The target is an ArsR/SmtB family transcription factor from Sinorhizobium.

Target sequence: METSFDVGHASHALGAMAHAHRLLILELLLEREWSVGTLAVRVGLRQATLSQHLAKLRVAGVVQYRREAQTVLYSCRSDFVVRIMDALKKTSMRRC

Starting binder sequence: SIEELKDEIENKTMEVFFEMMEAAKEHPDKYDEISDLMDEFMELVEKILDGNYTEEDIEKLEDFKEKKLSEYVDKVEELIQ

Computed backbone of the complex, before any changes:
Amino acid sequence: METSFDVGHASHALGAMAHAHRLLILELLLEREWSVGTLAVRVGLRQATLSQHLAKLRVAGVVQYRREAQTVLYSCRSDFVVRIMDALKKTSMRRC
Amino acid sequence: SIEELKDEIENKTMEVFFEMMEAAKEHPDKYDEISDLMDEFMELVEKILDGNYTEEDIEKLEDFKEKKLSEYVDKVEELIQ
Repeated sequence: METSFDVGHASHALGAMAHAHRLLILELLLEREWSVGTLAVRVGLRQATLSQHLAKLRVAGVVQYRREAQTVLYSCRSDFVVRIMDALKKTSMRRC
Repeated sequence: SIEELKDEIENKTMEVFFEMMEAAKEHPDKYDEISDLMDEFMELVEKILDGNYTEEDIEKLEDFKEKKLSEYVDKVEELIQ
């Protein structure tokens, strides 16, 4: 079956987003850069668990990181993620 | 101590998780199945590490560390065989 977009790539990205913690992580990473330590506190996860979630998001190409001195800072600038998150907020409940 | 055992579990968990991740990357046709196992694994480990334990629980935690974690590696190996 031929389609107008890459369903395989989209499926991998959506699969990576399909977890409550990963959606919260993405919402925060869309707002600004975060270190693993500060993000772990914010989402209420152990740093090891957060790193595992970030690894899944990074392999799917929806987040990236950069080094600043001895700190690794994660962010999300994916237009795909922005549009999906906007759609979810419009069709479901808001977060406070 | 319980805290030392939790640290050992966390370290082993990181090893297992990234082994599963590498397998998923090497086997794109099994990626979704392995990725689901990785999510299941992360949720189980978080639940175990958040638990409150006494000295009576040491053997249970040792068993988790020694046996349960390796079961996930075995599951992944079965998928990619």

All structures and binding outcomes here are computed predictions, not measurements.

## Variant 1

The binder takes two substitutions, Glu10→Arg and Glu46→Gln. Glu10, in helix 1, rests on target Ala48; Glu46, in helix 2, touches target Arg46 and hydrogen-bonds to Thr49. Relative to the running best, still the starting design, this pair makes a far poorer predicted binder. No reliable pose emerges. Losing two negative charges and adding a positive one near target Arg46 may be unfavorable.

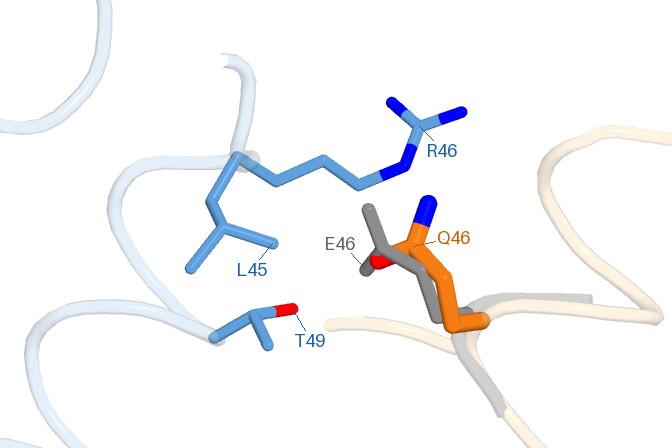
Glu46→Gln overlaid on the earlier pose near target Leu45, Arg46 and Thr49, with the old side chain gray, the new one orange and target residues blue. Throughout, dashed lines are the polar contacts of just the one model drawn; only those that persist from model to model count as bonds in the text.

## Variant 2

Phe18→Arg and Tyr31→Asn replace two binder aromatics. Phe18 lies against target Ala55, and Tyr31 against His12 and Val59. Predicted affinity is sharply diminished, and the complex cannot be modelled with confidence. Polar replacements probably cover this largely nonpolar patch poorly, though either could be responsible.

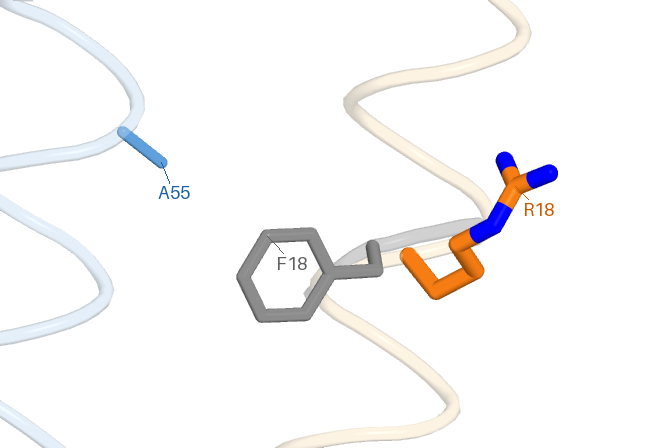
Phe18→Arg overlaid on the earlier pose, with target Ala55.

## Variant 3

Next come Thr13→Asn and Met42→Arg. The binder's Thr13 only grazes target Gln52, while Met42 sits against Gln52 and His53. The model flags this pair as probably much looser than the running best, with no dependable placement. An arginine near target Arg22 and Lys56 could be repelled, but its effect is not isolated.

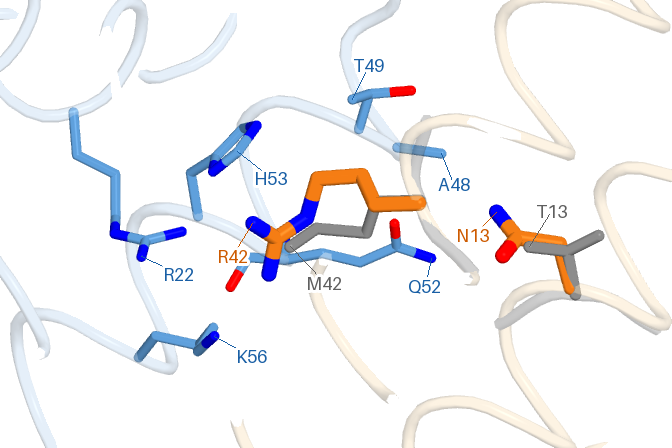
Met42→Arg and Thr13→Asn overlaid on the earlier pose, with target residues including Arg22, Gln52, His53 and Lys56.

## Variant 4

Glu10→Asp shortens the acid beside target Ala48, and Lys12→Leu changes a binder residue with no lasting target contact. As a result, predicted affinity decreases steeply. There is no trustworthy pose, so contacts offer no explanation, and neither substitution can be blamed individually.

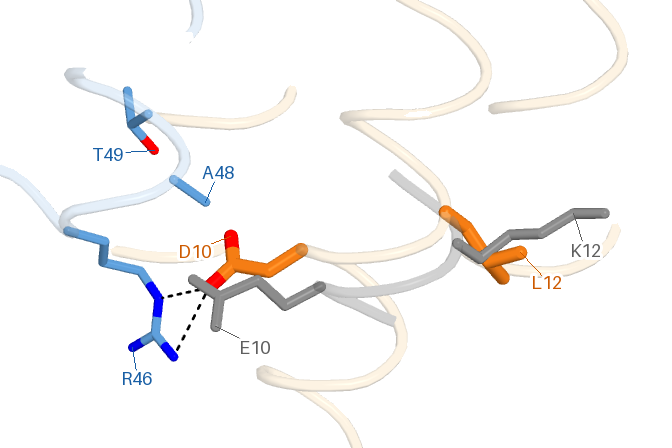
Glu10→Asp and Lys12→Leu, with target Arg46, Ala48 and Thr49.

## Variant 5

Glu10→Tyr alone puts an aromatic ring in place of the acid touching target Ala48. Applied to this binder, it yields a far looser predicted complex, with no well-defined arrangement. The ring may be too bulky, or the negative charge near target Arg46 may be missed.

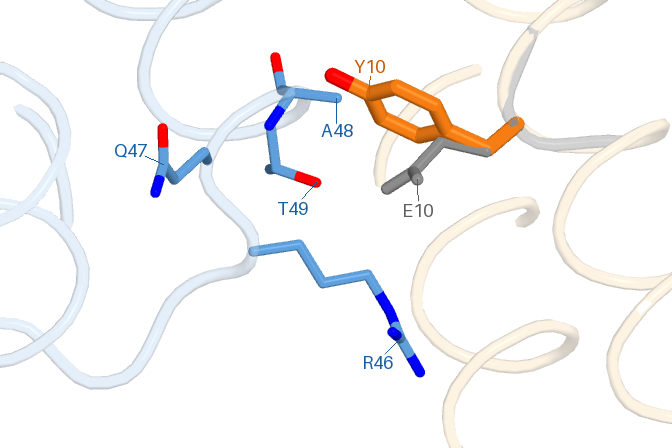
Glu10→Tyr overlaid on the earlier pose, with target Arg46, Gln47, Ala48 and Thr49.

## Variant 6

Phe17→Ala is paired with Leu49→Phe. The binder's Phe17 covers target Gln52 and Lys56; Leu49 leans on target Arg46, with a backbone hydrogen bond as well. Given these substitutions, the model expects greatly diminished binding and finds no convincing pose. Removing one ring may leave a gap, while adding the other may crowd the target's Arg46.

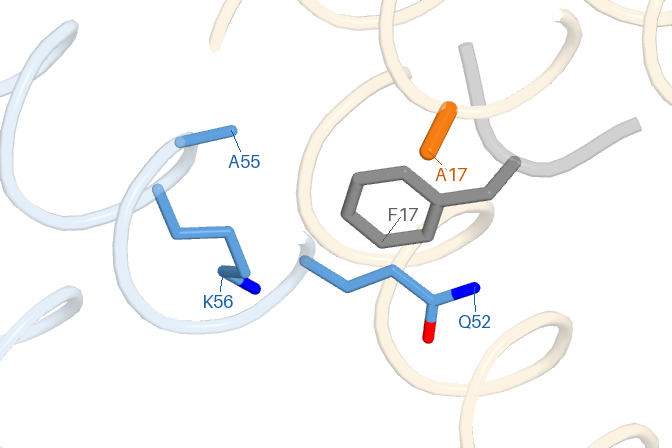
Phe17→Ala, with target Gln52, Ala55 and Lys56.

## Variant 7

Met14→Glu and Phe17→Thr make helix 1 more polar. Met14 contacts target Ala48 and Gln52, and Phe17 contacts Gln52 and Lys56. Relative to the running best, the variant is a poorer predicted binder.

Glu14 hydrogen-bonds to target Gln47 and touches Ala48 and Ser51, but Thr17 keeps no regular contact. The binder's Asp39 also loses its salt bridge to target Arg22. New hydrogen bonds apparently do not repay these losses.

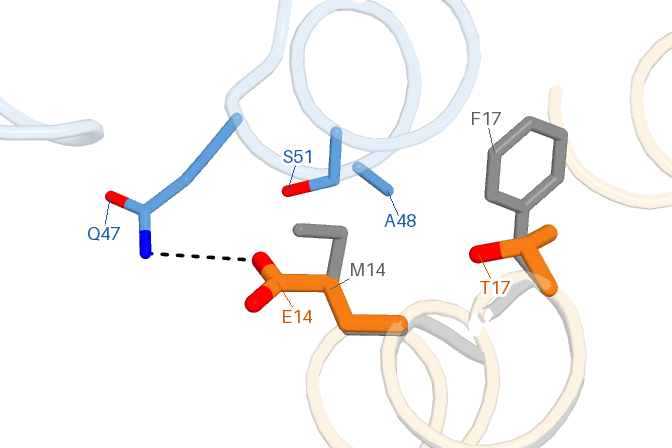
Met14→Glu and Phe17→Thr, with the old binder overlaid on the new pose beside target Gln47, Ala48 and Ser51.

## Variant 8

Met42→His and Glu43→Asp alter neighbors in helix 2. Met42 rests on target Gln52 and His53, and Glu43 hydrogen-bonds to His19. Predicted affinity is diminished versus the running best.

The binder shifts: His42 hydrogen-bonds to target Thr49 and still touches Gln52, while Asp43 loses hold of the target. Binder Met14 leaves target Ala48 and Gln52. The polar ring may favor a position that costs packing elsewhere.

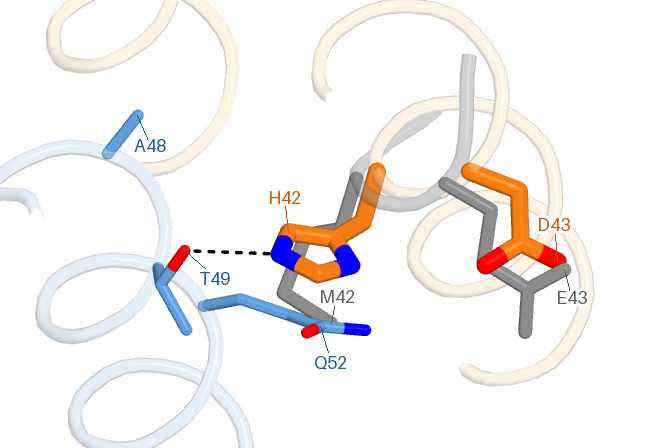
Met42→His and Glu43→Asp, with the old binder overlaid on the new pose beside target Ala48, Thr49 and Gln52.

## Variant 9

Met14→Leu and Leu49→Ile keep both binder positions hydrophobic. Met14 lies on target Ala48 and Gln52, and Leu49 on Arg46. The model flags the pair as probably far looser, and its placement is uncertain. Each replacement branches closer to the backbone than the original, so shape may matter at one or both sites.

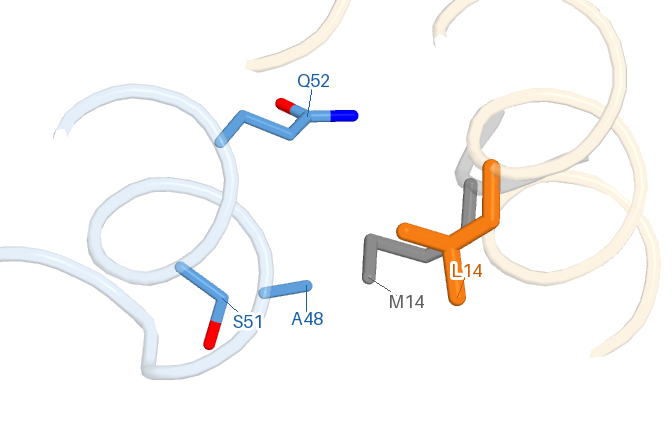
Met14→Leu, with target Ala48, Ser51 and Gln52.

## Variant 10

Glu43→Asp now comes alone, shortening the binder acid that hydrogen-bonds to target His19. As a result, predicted affinity increases, and this variant becomes the running best.

Asp43 keeps the hydrogen bond, and the binder's Asp39 now also touches target His19. A shorter, less flexible side chain may allow a closer fit. This suggests that the loss in variant 8 came from His42 or from the combination.

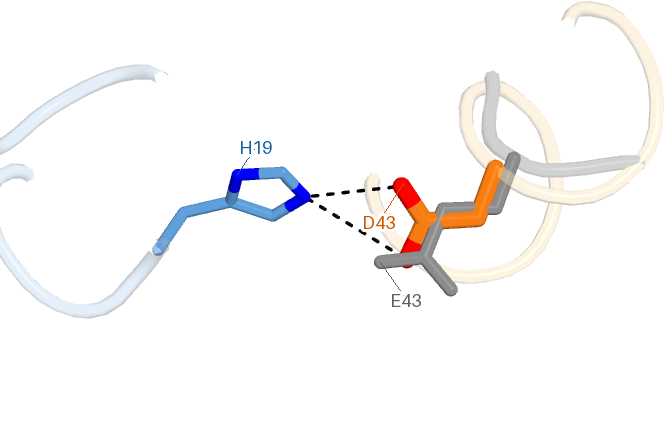
Glu43→Asp, with target His19.

## Variant 11

With Asp43 carried forward, Met38→Leu changes a helix 2 residue lying against target Lys56. The substitution yields a looser predicted binder than the running best.

Leu38 only brushes that lysine. Binder Phe18 and Met21 lose target Ala55, although Phe17 gains it. Methionine's longer reach may help position the surrounding hydrophobic side chains.

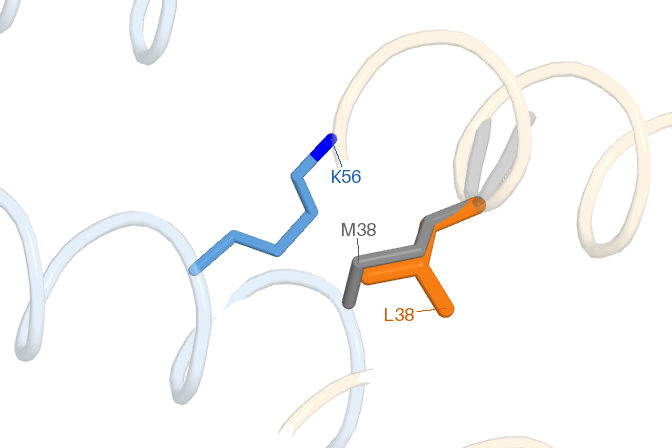
Met38→Leu, with target Lys56.

## Variant 12

Tyr31→Glu replaces the binder ring that, in the running best, rests on target His12. Given this substitution, the model expects much weaker binding and settles on no reliable complex. Together with variant 2, this suggests that a smaller polar side chain cannot replace the aromatic surface.

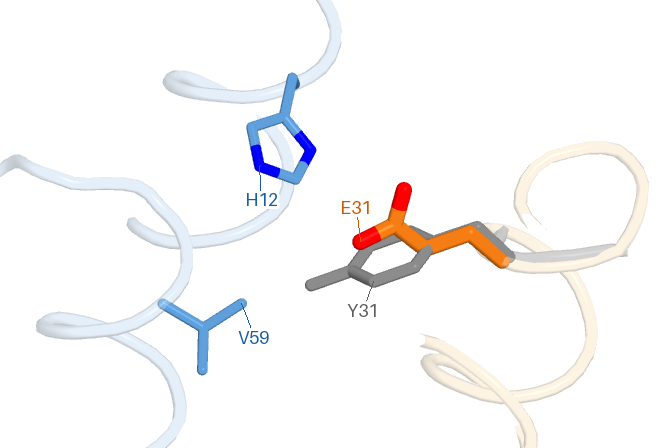
Tyr31→Glu overlaid on the earlier pose, with target His12 and Val59.

## Variant 13

Phe17→Asn comes with Ser35→Met. The binder's Phe17 spans target Gln52 and Lys56, and Ser35 hydrogen-bonds to Lys56 through both side chain and backbone. Relative to the running best, these make a far poorer predicted binder.

The binder moves. Asn17 hydrogen-bonds to target Ser51 and the Ala48 backbone, and Met35 touches Lys56 and Val59 without serine's hydrogen bonds. Binder Met14, Phe18 and Met21 each lose a contact, suggesting disrupted packing along helix 1.

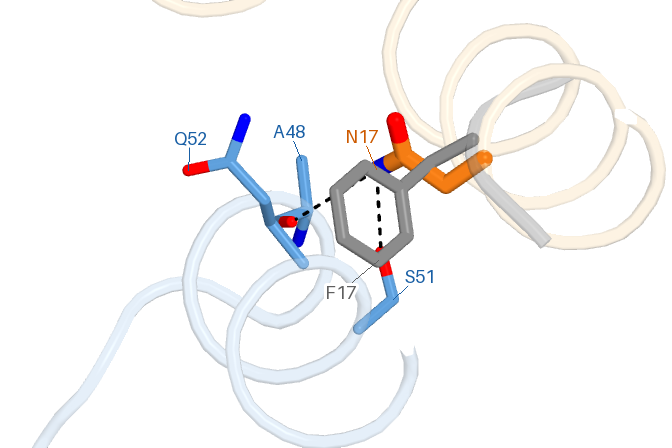
Phe17→Asn, with the old binder overlaid on the new pose beside target Ala48, Ser51 and Gln52.

## Variant 14

Phe17→Asn is tested alone, again removing the ring from target Gln52 and Lys56. Predicted affinity is greatly diminished.

Asn17 hydrogen-bonds to target Ser51 and touches Gln52, but the pose slides, taking binder Met14 off target Ala48 and Gln52, and Phe18 off Ala55. This substitution suffices for a large loss, probably because the ring holds helix 1 in register.

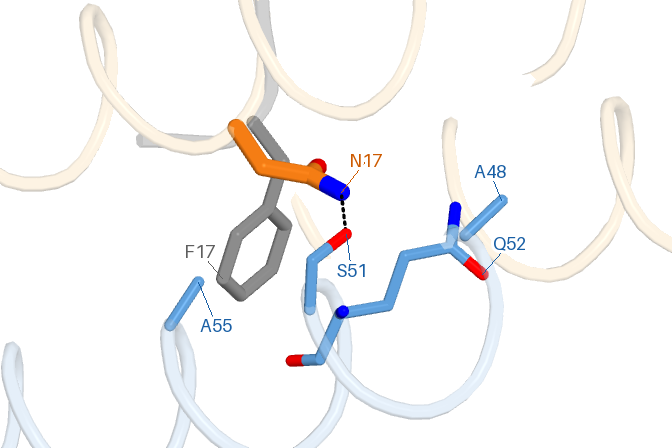
Phe17→Asn, with the old binder overlaid on the new pose beside target Ala48, Ser51, Gln52 and Ala55.

## Variant 15

Glu10→Asp is combined with Met21→Ala. In the running best, Glu10 touches target Ala48 and forms a salt bridge with Arg46; Met21 reaches target Ala55, Lys56 and Val59. The model flags this variant as probably much looser.

Asp10 preserves both interactions, whereas Ala21 falls out of contact and binder Lys25 loses target Val59. The missing methionine is therefore the likelier cause.

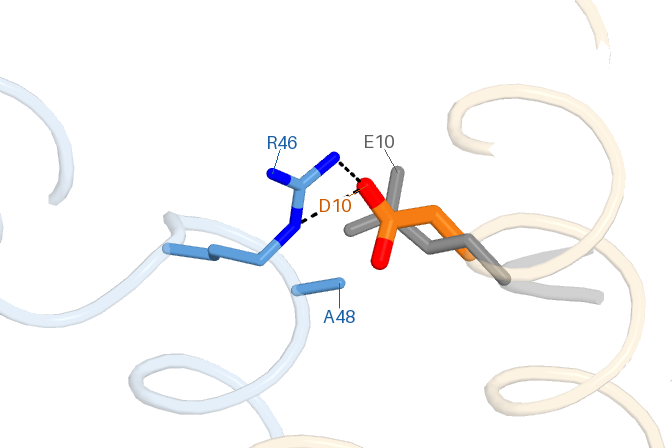
Glu10→Asp, with target Arg46 and Ala48.

## Variant 16

Phe17→Asn and Met21→Ala shrink two binder residues that together cover target Gln52, Ala55, Lys56 and Val59. As a result, predicted affinity drops sharply.

In a displaced pose, Asn17 again meets target Ser51 and Gln52, while Ala21 retains only Ala55. Neither reaches target Lys56, consistent with a need for large hydrophobic side chains here, although Asn17 alone could explain the drop.

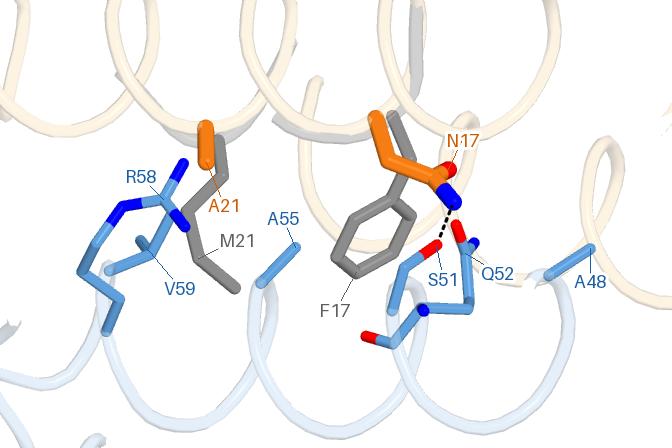
Phe17→Asn and Met21→Ala, with the old binder overlaid on the new pose beside target residues including Ser51, Gln52, Ala55 and Val59.

## Variant 17

Asp39→Glu lengthens a helix 2 acid that touches target His19 and forms salt bridges with Arg22 and Lys56. Applied to this binder, it yields far looser predicted binding, without a credible pose. Since charge is unchanged, the extra methylene probably misplaces the carboxylate between its two partners.

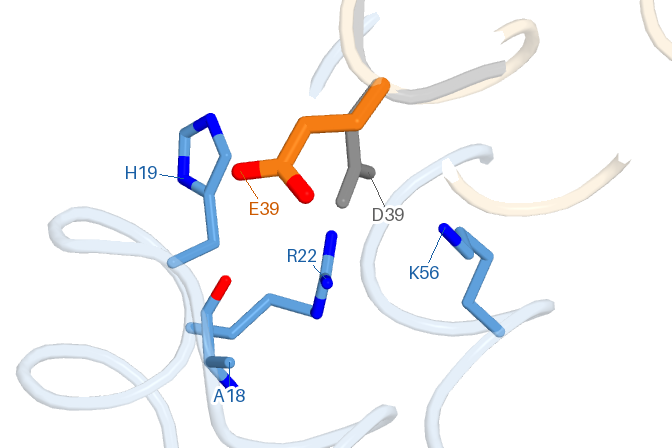
Asp39→Glu overlaid on the earlier pose, with target Ala18, His19, Arg22 and Lys56.

## Variant 18

Glu10→Asp is paired with Lys25→Ile. The binder's Glu10 engages target Arg46 and Ala48, and Lys25 rests on Val59. Given these substitutions, the model expects improved binding, and both enter the running best.

Asp10 keeps its interactions and also nestles against target Arg46, which gains a salt bridge from binder Asp7. Binder Glu46 gains a hydrogen bond to target His21. Ile25 stays on target Val59, plausibly a better nonpolar partner than lysine. Neither substitution can be credited separately.

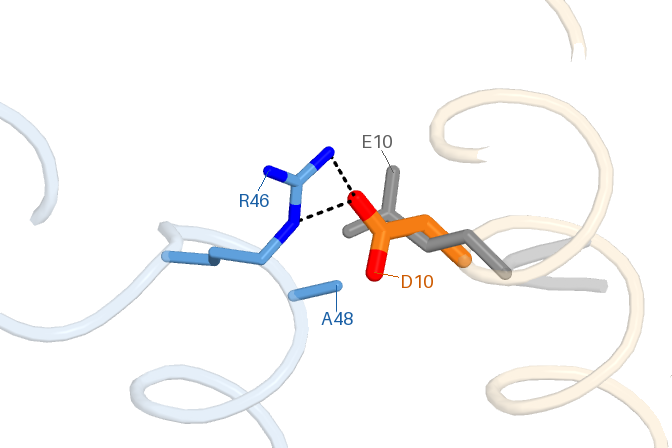
Glu10→Asp, with target Arg46 and Ala48.

## Variant 19

Met21→Ala comes with Ala24→Ile. The binder's Met21 covers target Ala55, Lys56 and Val59, while Ala24 makes no consistent target contact. Relative to the running best, the pair makes a far poorer predicted binder, with no secure pose. Bulk one helical turn away apparently cannot replace the methionine, and may itself interfere.

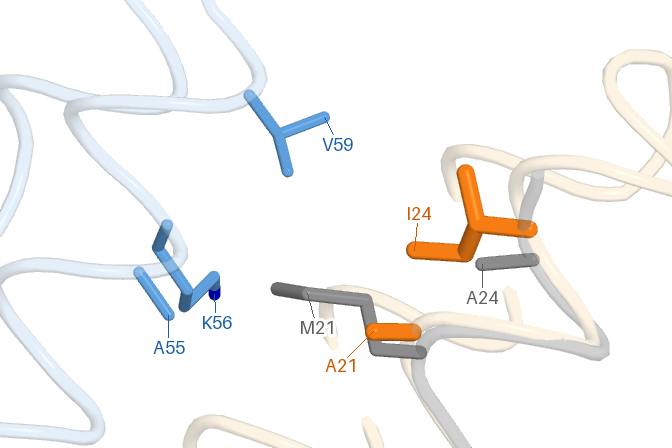
Met21→Ala and Ala24→Ile overlaid on the earlier pose, with target Ala55, Lys56 and Val59.

## What the predictions favor

The best design overall is variant 18, carrying Glu10→Asp, Lys25→Ile and Glu43→Asp. Its interface is confidently modelled, and it is predicted to bind better than the starting design.

Final binder sequence: SIEELKDEIDNKTMEVFFEMMEAAIEHPDKYDEISDLMDEFMDLVEKILDGNYTEEDIEKLEDFKEKKLSEYVDKVEELIQ

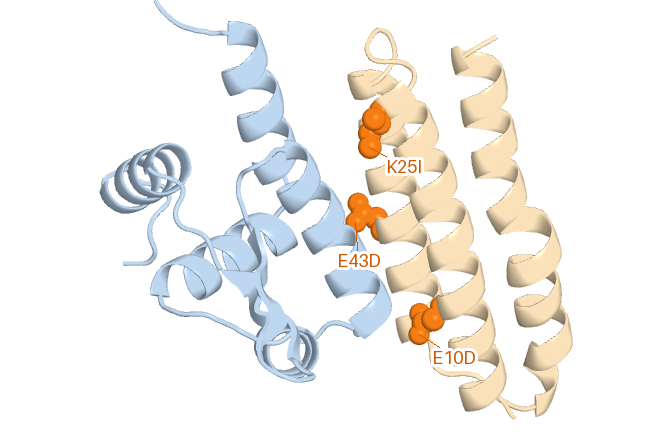
The final complex, with the target pale blue, the binder pale orange and side chains that differ from the start as orange spheres.

The predictions favor a hydrophobic face on binder helix 1, where Met14, Phe17, Phe18, Met21 and Ile25 cover the target helix from Ala48 to Val59. The evidence is most direct for the ring at 17, and every variant with alanine at 21 fares much worse. On helix 2, they favor aromatic Tyr31 against target His12 and methionine over leucine at 38. The best design also keeps Met42 on target Gln52 and His53, and Leu49 on Arg46.

Around this packing, the model prefers well-placed acids. Binder Asp7 and Asp10 pair with target Arg46, Asp39 bridges Arg22 and Lys56, Asp43 hydrogen-bonds to His19, and Glu46 to His21. The binder's small Ser35 adds hydrogen bonds to target Lys56. Length matters, with aspartate favored over glutamate at both 39 and 43.

The predictions argue against trading hydrophobic coverage for new hydrogen bonds, placing tyrosine at binder position 10 and, less certainly, adding arginine to the interface. Even conservative substitutions can weaken predicted binding when they alter a side chain's reach.